Target, a YceI family protein from Streptomycetaceae (possibly one domain of it): MTRTPPPAATSTAAPVTAPVTAAAATPPATSTPPALRPGRFAIDPVASTLSFTARHLFGLGLVRGTFAIRRGSVDVAEPPAGSTAVTAATAVTAEVDAGSIDTGHTSRDAKVRSATLLDAGRHPVIGFVSERVSETELTGILTVRGVARPVRLQLTDSTVAAEGRAFHVRATTTVDRTAFGVTALRGLAGRSLGITLEITCVHASLRDGTAGWEER
Starting design, a 66-residue minibinder: GDPFFEAFLRDAALFMEPDDLREYRATYEDYKRRHGIDPDDYSEDELIAINGRAMFEFARAKAARQ

The structures and the changes in binding described here are a computational model's predictions; none of them has been observed in an experiment.

### Trial 1: F8D

Position 8 lies on the binder's first helix, where Phe8 rests against Phe58 and Leu188 of the target. The substitution F8D replaces its aromatic ring with a short, negatively charged side chain.

It is predicted to impair binding severely, and the starting design remains the current lead. The model finds no reliable placement for the changed binder. A likely reason is that aspartate offers these two nonpolar residues a charge in place of a greasy surface.

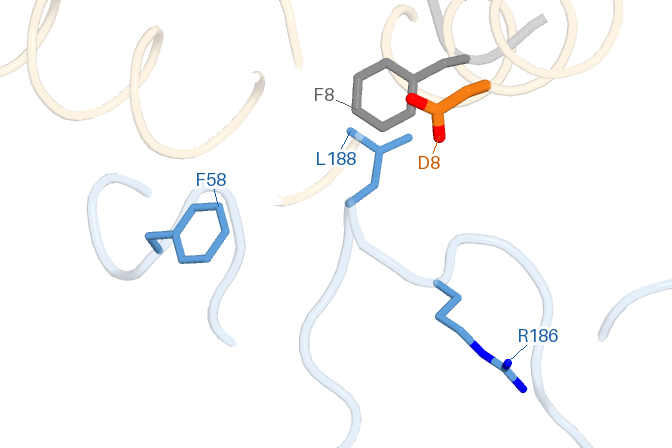
Close-up of F8D, with the old side chain in gray, the new one in orange and the target's Phe58, Arg186 and Leu188 in blue. Each close-up shows one of several predicted models, with close polar atoms joined by dashes; only those that persist from model to model count as bonds in the text.

### Trial 2: M55H

Met55 sits on the binder's third helix and touches Phe58 and Leu60 of the target. M55H exchanges this flexible, nonpolar side chain for a more polar ring.

The variant ranks lower than the current lead, which stays unchanged. His55 still reaches the target's Phe58 and now meets Leu57, but contact with Leu60 is gone. Histidine's greater polarity probably suits this nonpolar patch less well.

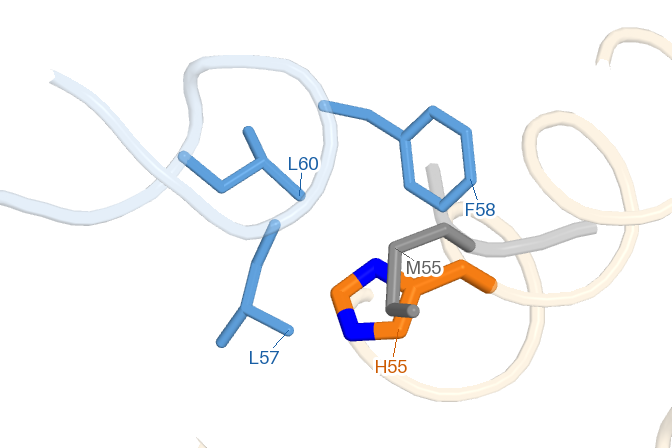
Close-up of M55H beside the target's Leu57, Phe58 and Leu60.

### Trial 3: R53A

Arg53, also on the third helix, has no lasting contact with the target. R53A cuts its long, charged side chain back to a single methyl group.

The substitution is predicted to improve binding, and it becomes part of the current lead. Ala53 now rests on the target's Pro7. Elsewhere, the backbone of the binder's His35 hydrogen-bonds to Thr4 of the target, while Tyr42 touches Arg3 and its side chain hydrogen-bonds to the backbone of Thr4. The smaller residue may simply let the target's N-terminal loop come closer.

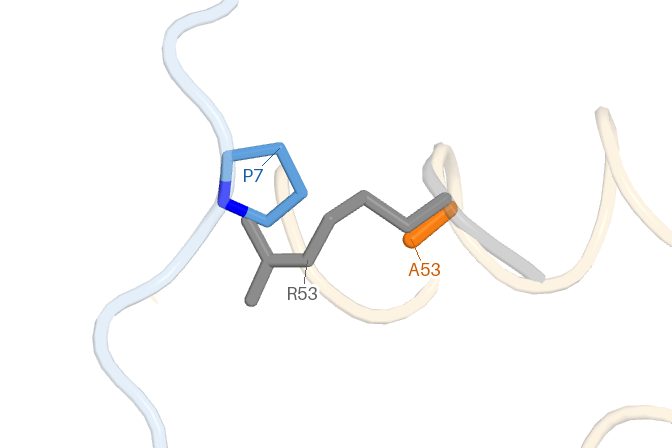
Close-up of R53A near the target's Pro7, with the old binder laid onto the new pose.

### Trial 4: A61L

Ala61 lies further along the third helix, without a steady contact to the target. A61L gives it a larger, nonpolar side chain.

The change is predicted to be neutral, and the current lead is kept as it was. Leu61 finds no steady partner either, so the added bulk appears to fall outside the interface.

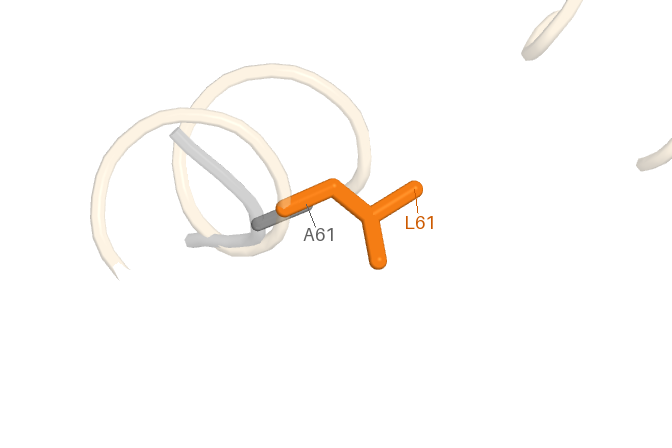
Close-up of A61L, where no target residue is close enough to be drawn.

### Trial 5: F15V, D41E, A49I and F56M

Four substitutions arrive together. On the first helix, Phe15 touches the target's His56, Leu57, Arg108, Leu185 and Leu188. Asp41, in a loop, lies against Arg3; Ala49 only grazes Pro6 and Pro7; and Phe56, like Ala49 on the third helix, meets Phe58 and Leu60. F15V and F56M replace rings with aliphatic chains, D41E lengthens an acid, and A49I adds bulk.

The combination is predicted to be strongly deleterious, so none of it is carried forward. The model no longer places the binder reliably. Shrinking Phe15, which has the most target neighbors of the four, may contribute, but the trial cannot separate the effects.

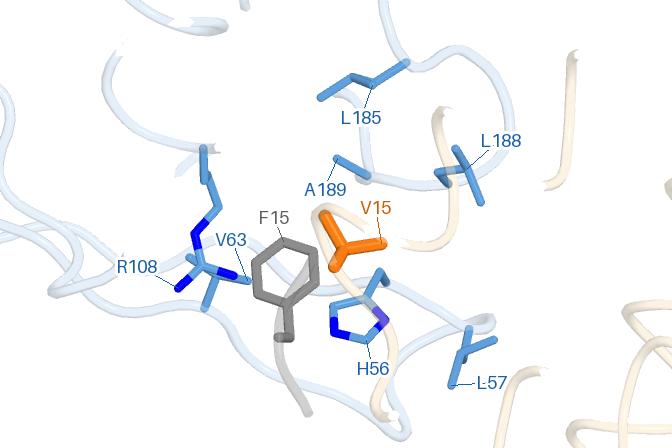
Close-up of F15V among the target's His56, Leu57, Val63, Arg108, Leu185, Leu188 and Ala189.

### Trial 6: I48V

Ile48, on the third helix, contacts Phe58 and Arg186 of the target. I48V keeps the branched, nonpolar character but makes the side chain slightly smaller.

This variant ranks lower, and isoleucine stays in the current lead. Val48 keeps its contact with Arg186 but loses the one with Phe58. The shorter side chain probably covers less of the target's aromatic ring.

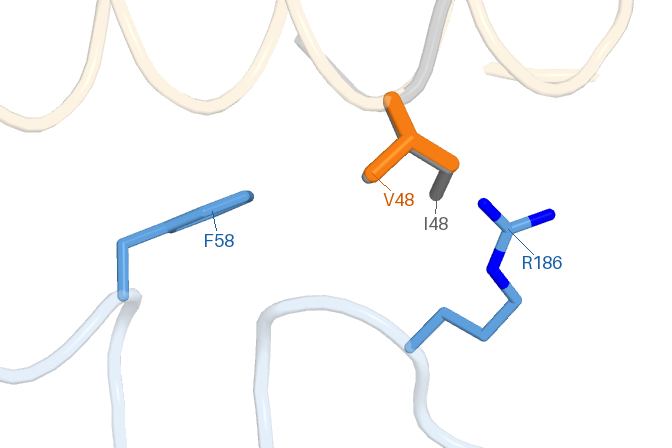
Close-up of I48V with the target's Phe58 and Arg186.

### Trial 7: N51Y

Asn51 is on the third helix, where it makes only marginal contact with the target's Phe58. N51Y puts a large aromatic side chain in place of a small polar one.

The substitution is predicted to be beneficial and joins the current lead. Tyr51 now lies firmly against Phe58. An aromatic surface is likely a better match for the target's phenylalanine than a compact amide.

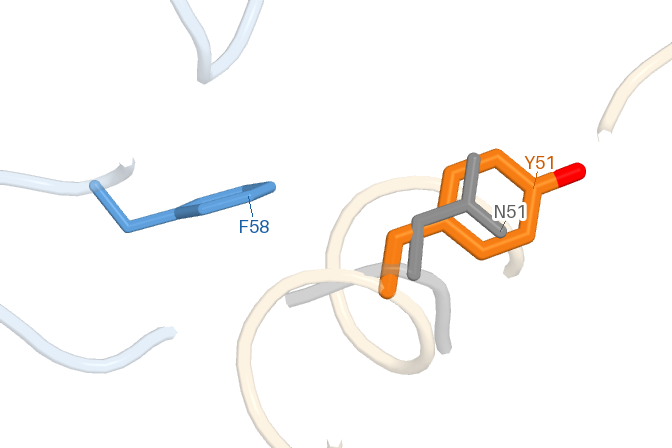
Close-up of N51Y beside the target's Phe58.

### Trial 8: T27V

Thr27 belongs to the binder's second helix and has no steady target contact. T27V removes its hydroxyl group while keeping a similar size.

Predicted binding is essentially unchanged, and the current lead stands. Val27 has no steady contact either, which fits a position away from the interface.

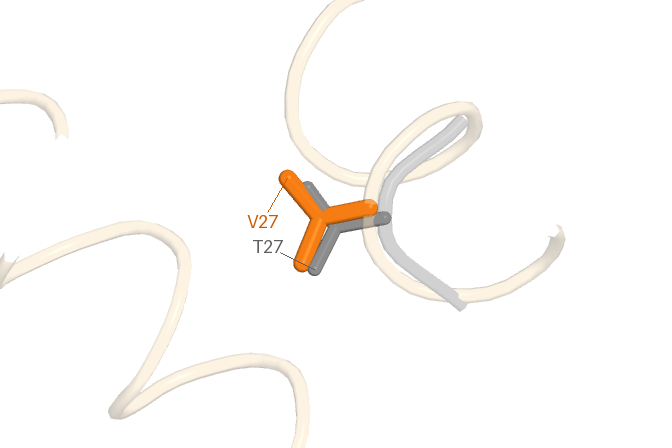
Close-up of T27V, where no target residue is close enough to be drawn.

### Trial 9: F15H, Y42W, E46I and F56M

This trial again changes Phe15, which now also reaches Val63 of the target. Tyr42, in a loop, touches Arg3, Thr4 and Pro6, and its side chain hydrogen-bonds to the backbone of Thr4. On the third helix, Glu46 forms a salt bridge with Arg3 and touches Pro6, while Phe56 meets Thr10 and Leu60. The substitutions are F15H, Y42W, E46I and F56M.

Together they rank far lower, and the current lead is retained. No dependable pose emerges. Isoleucine cannot form the salt bridge that Glu46 makes with Arg3, which may be part of the loss, though the four effects remain entangled.

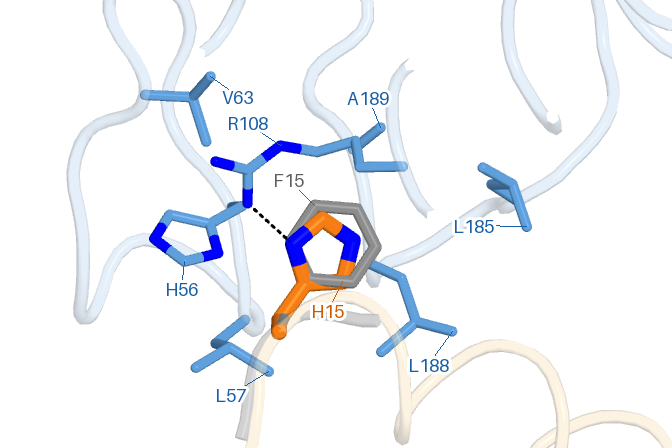
Close-up of F15H among the target's His56, Leu57, Val63, Arg108, Leu185, Leu188 and Ala189.

### Trial 10: F4P, E17S, F56H and F58W

Phe4 on the first helix, Glu17 in a loop and the binder's own Phe58 on the third helix all lack steady target contacts. Phe56 touches Thr10 and Leu60 of the target. The four substitutions are F4P, E17S, F56H and F58W.

As a set they are predicted to improve binding, and all four enter the current lead. His56 keeps its contact with Leu60, gives up Thr10, and gains a side-chain hydrogen bond to the backbone of the target's Phe58. That polar contact may help, but the gain belongs to the group; the other three positions still show no steady contact.

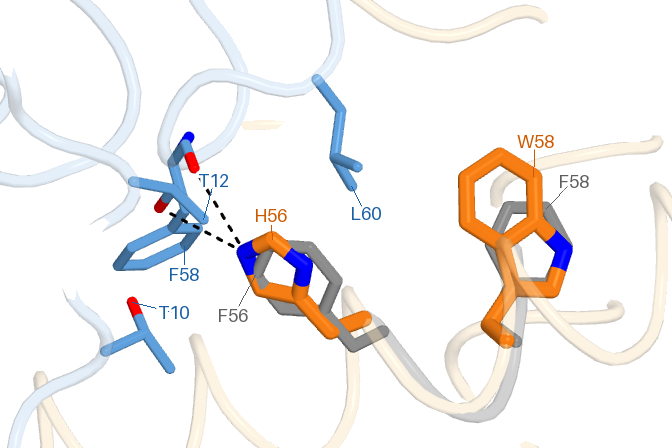
Close-up of F56H and F58W with the target's Thr10, Thr12, Phe58 and Leu60.

### Trial 11: G36V

Gly36 is a loop residue that just brushes the target's Thr4. G36V adds a branched, nonpolar side chain.

The result is predicted to be neutral, leaving the current lead in place. Val36 has no steady contact with the target, so little seems to depend on the faint touch that glycine made.

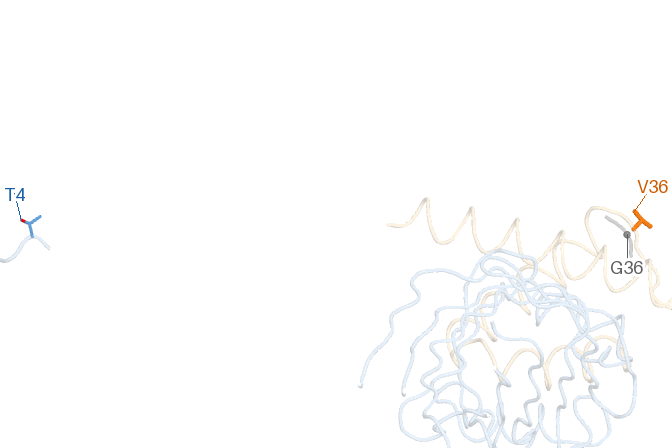
Close-up of G36V near the target's Thr4.

### Trial 12: F8Y, L14V, E44L and I48V

Here Phe8 still touches Phe58 and Leu188 of the target. Leu14, on the first helix, lies against Ser107, Arg108 and Lys111, and its backbone hydrogen-bonds to Arg108. On the third helix, Glu44 grazes Arg186 and Ile48 meets Phe58. F8Y, L14V, E44L and I48V are introduced together.

The set is predicted to impair binding badly, and the current lead does not change. Tyr8 keeps both contacts and adds a side-chain hydrogen bond to the backbone of Arg186, and Val48 touches Phe58 and Arg186. Val14, however, retains only its contact with Arg108, and Phe15 loses Val63. The smaller side chain at position 14 is a plausible contributor, not a proven cause.

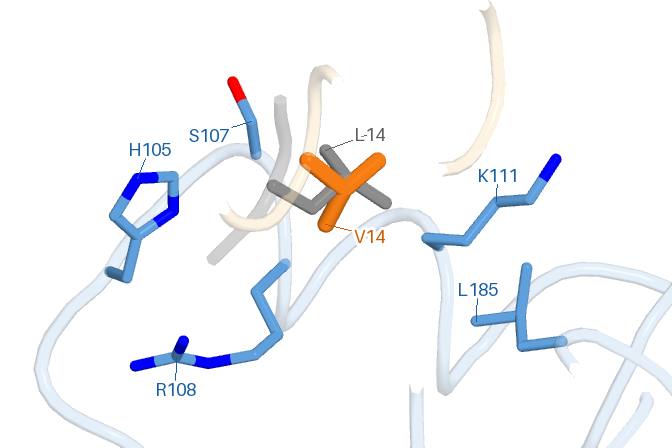
Close-up of L14V with the target's His105, Ser107, Arg108, Lys111 and Leu185.

### Trial 13: G36L

Gly36, with its slight touch on Thr4, is changed again. G36L brings in a longer nonpolar side chain than valine.

Binding is predicted to stay about the same, and glycine remains in the current lead. Leu36 makes no steady contact, suggesting that this loop position lies at the margin of the interface.

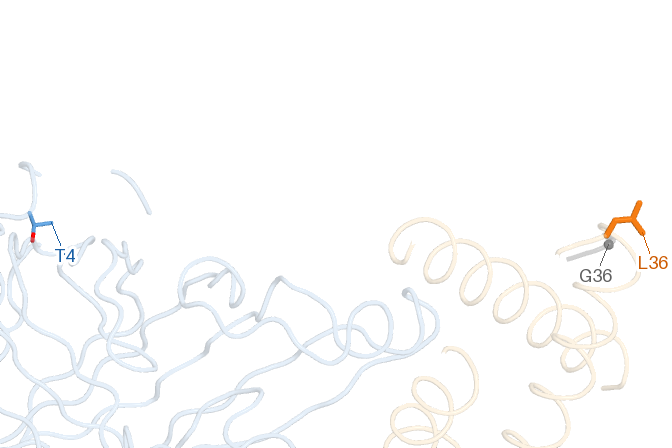
Close-up of G36L near the target's Thr4.

### Trial 14: F15Y, Y42K, A53R and A61L

F15Y adds a hydroxyl to the ring surrounded by His56, Leu57, Val63, Arg108, Leu185 and Leu188 of the target. Y42K removes the tyrosine that touches Arg3, Thr4 and Pro6 and hydrogen-bonds to the backbone of Thr4. A53R restores the arginine of the starting design where alanine touches Pro7, and A61L changes a residue without steady contacts.

The combination ranks level with the current lead and is not adopted. Tyr15 keeps every contact except Val63, while Lys42, Arg53 and Leu61 have no steady ones. The contacts do not explain why losses at positions 42 and 53 cost so little; opposing effects could be hidden in the set.

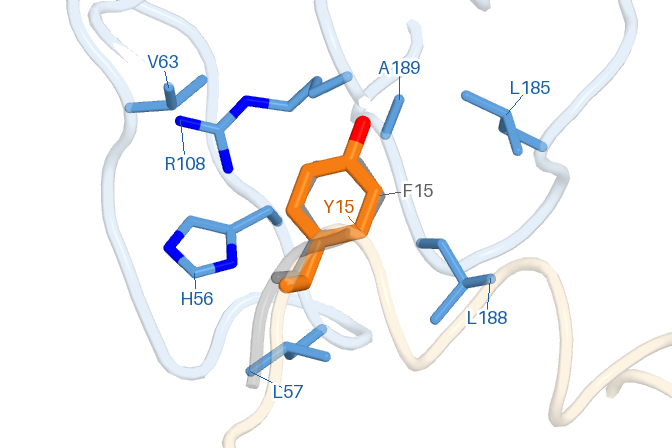
Close-up of F15Y among the target's His56, Leu57, Val63, Arg108, Leu185, Leu188 and Ala189.

### Trial 15: F15H, D45E, E46M and H56L

Phe15 gives way to histidine once more, alongside three changes on the third helix. Asp45 forms a salt bridge with Arg186; Glu46 pairs with Arg3 and touches Pro6; His56 hydrogen-bonds to the backbone of the target's Phe58 and touches Leu60. The substitutions are F15H, D45E, E46M and H56L.

This set is predicted to be strongly deleterious, and the current lead holds. The model gives no trustworthy pose. E46M removes a charge that pairs with Arg3, and H56L removes a hydrogen-bonding side chain, so several losses may add up.

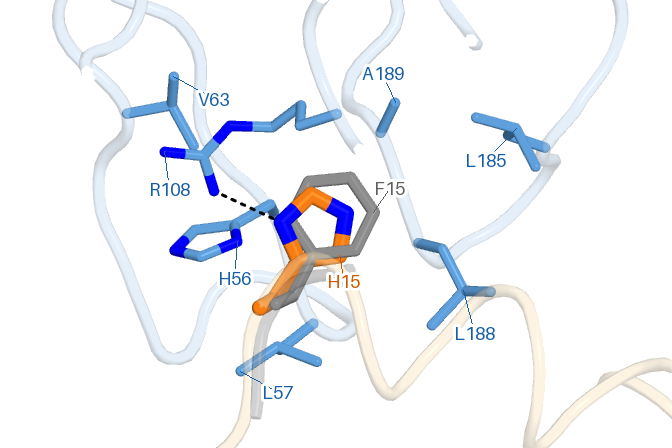
Close-up of F15H among the target's His56, Leu57, Val63, Arg108, Leu185, Leu188 and Ala189.

### Trial 16: E44D

Glu44 lies on the third helix and only skims Arg186 of the target. E44D keeps the negative charge on a shorter side chain.

The substitution is predicted to be neutral, and the current lead keeps glutamate. Asp44 has no steady contact, so the original touch probably contributes little.

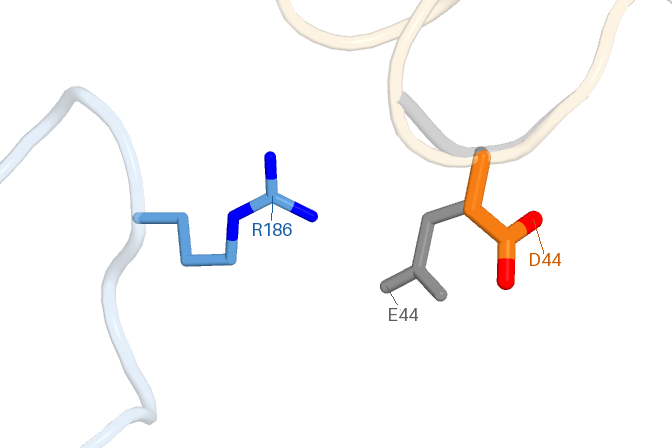
Close-up of E44D near the target's Arg186.

### Trial 17: M55K

Met55 now touches Leu57, Phe58 and Leu60 of the target. M55K replaces it with a long side chain that ends in a positive charge.

The variant ranks far lower, so methionine stays in the current lead. Lys55 still meets all three residues, although the nearby Ala59 loses its contact with Leu60. Contact alone is evidently not enough; a charge is probably poorly accommodated on this nonpolar patch.

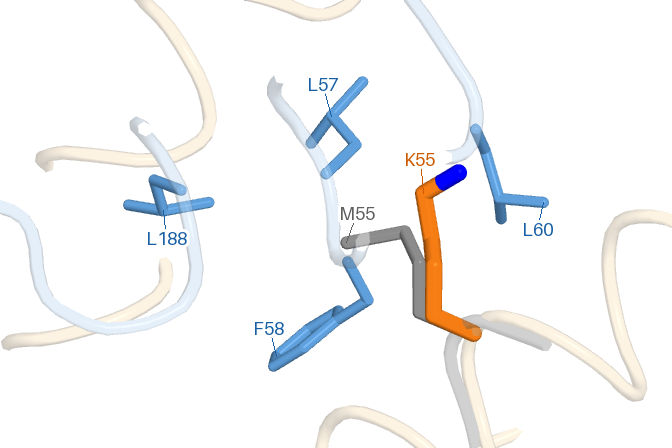
Close-up of M55K with the target's Leu57, Phe58, Leu60 and Leu188.

### Trial 18: L14K

Leu14 touches Ser107, Arg108 and Lys111, and its backbone hydrogen-bonds to Arg108. L14K puts a positive charge at this position.

It is predicted to impair binding severely, and the current lead is unchanged. Lys14 keeps these contacts, and its backbone gains a hydrogen bond to His105. The likely problem is repulsion between lysine and the positively charged Arg108 and Lys111.

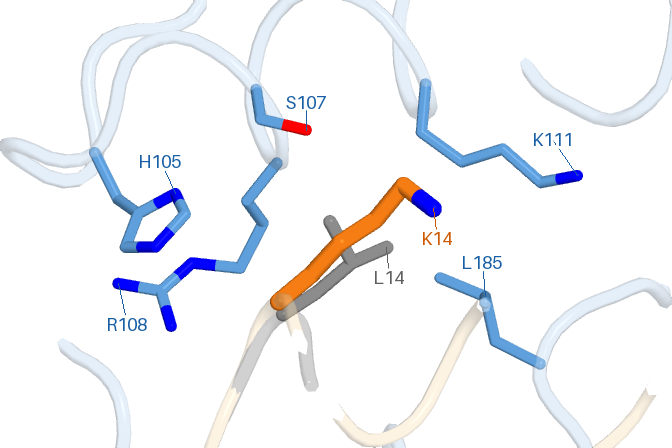
Close-up of L14K with the target's His105, Ser107, Arg108, Lys111 and Leu185.

### The final design and its lessons

The overall best is the lead established in trial 10, carrying F4P, E17S, N51Y, R53A, F56H and F58W. It is predicted to bind far better than the starting design.

Final design: GDPPFEAFLRDAALFMSPDDLREYRATYEDYKRRHGIDPDDYSEDELIAIYGAAMHEWARAKAARQ

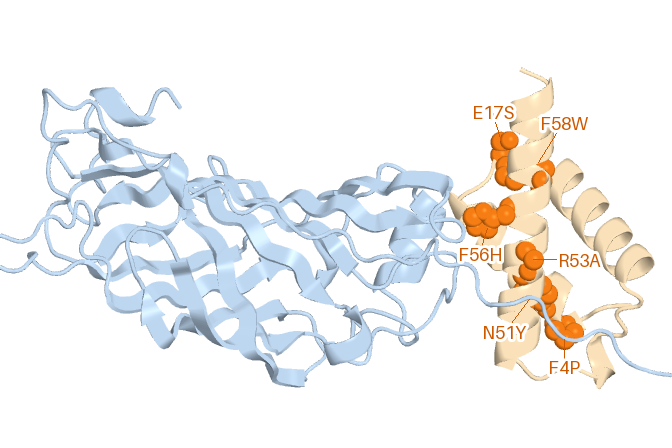
The whole final complex, with the target in pale blue, the binder in pale orange and the side chains that differ from the start as orange spheres.

The predictions favor a binder that covers the target's nonpolar surface with two helices. On the first, position 8 calls for a nonpolar aromatic residue and disfavors aspartate; tyrosine there was tried only within a losing set. Position 15 appears to need a large ring: tyrosine is tolerated in company, whereas the sets containing valine or histidine all fail. Leucine suits position 14, where lysine is strongly disfavored beside Arg108 and Lys111.

On the third helix, Met55 should stay nonpolar, since both histidine and lysine are predicted to hurt. Isoleucine is preferred over valine at position 48, and tyrosine over asparagine at position 51, both against the target's Phe58. Histidine at position 56 is promising but was never tested alone.

Acidic residues at positions 11, 45 and 46 pair with Lys111, Arg186 and Arg3 of the target. Keeping them is sensible, though no trial isolates their value. Alanine at position 53 helps on its own, yet arginine is tolerated there in a later combination, as is the loss of Tyr42, so the contacts with the target's N-terminal loop carry less certainty. Positions 27, 36, 44 and 61 leave predicted binding about the same when changed singly, and offer little to gain from the substitutions tried.

The main things to avoid are charge against the nonpolar patch, positive charge beside Arg108 and Lys111, and the assumption that a preserved contact means preserved binding.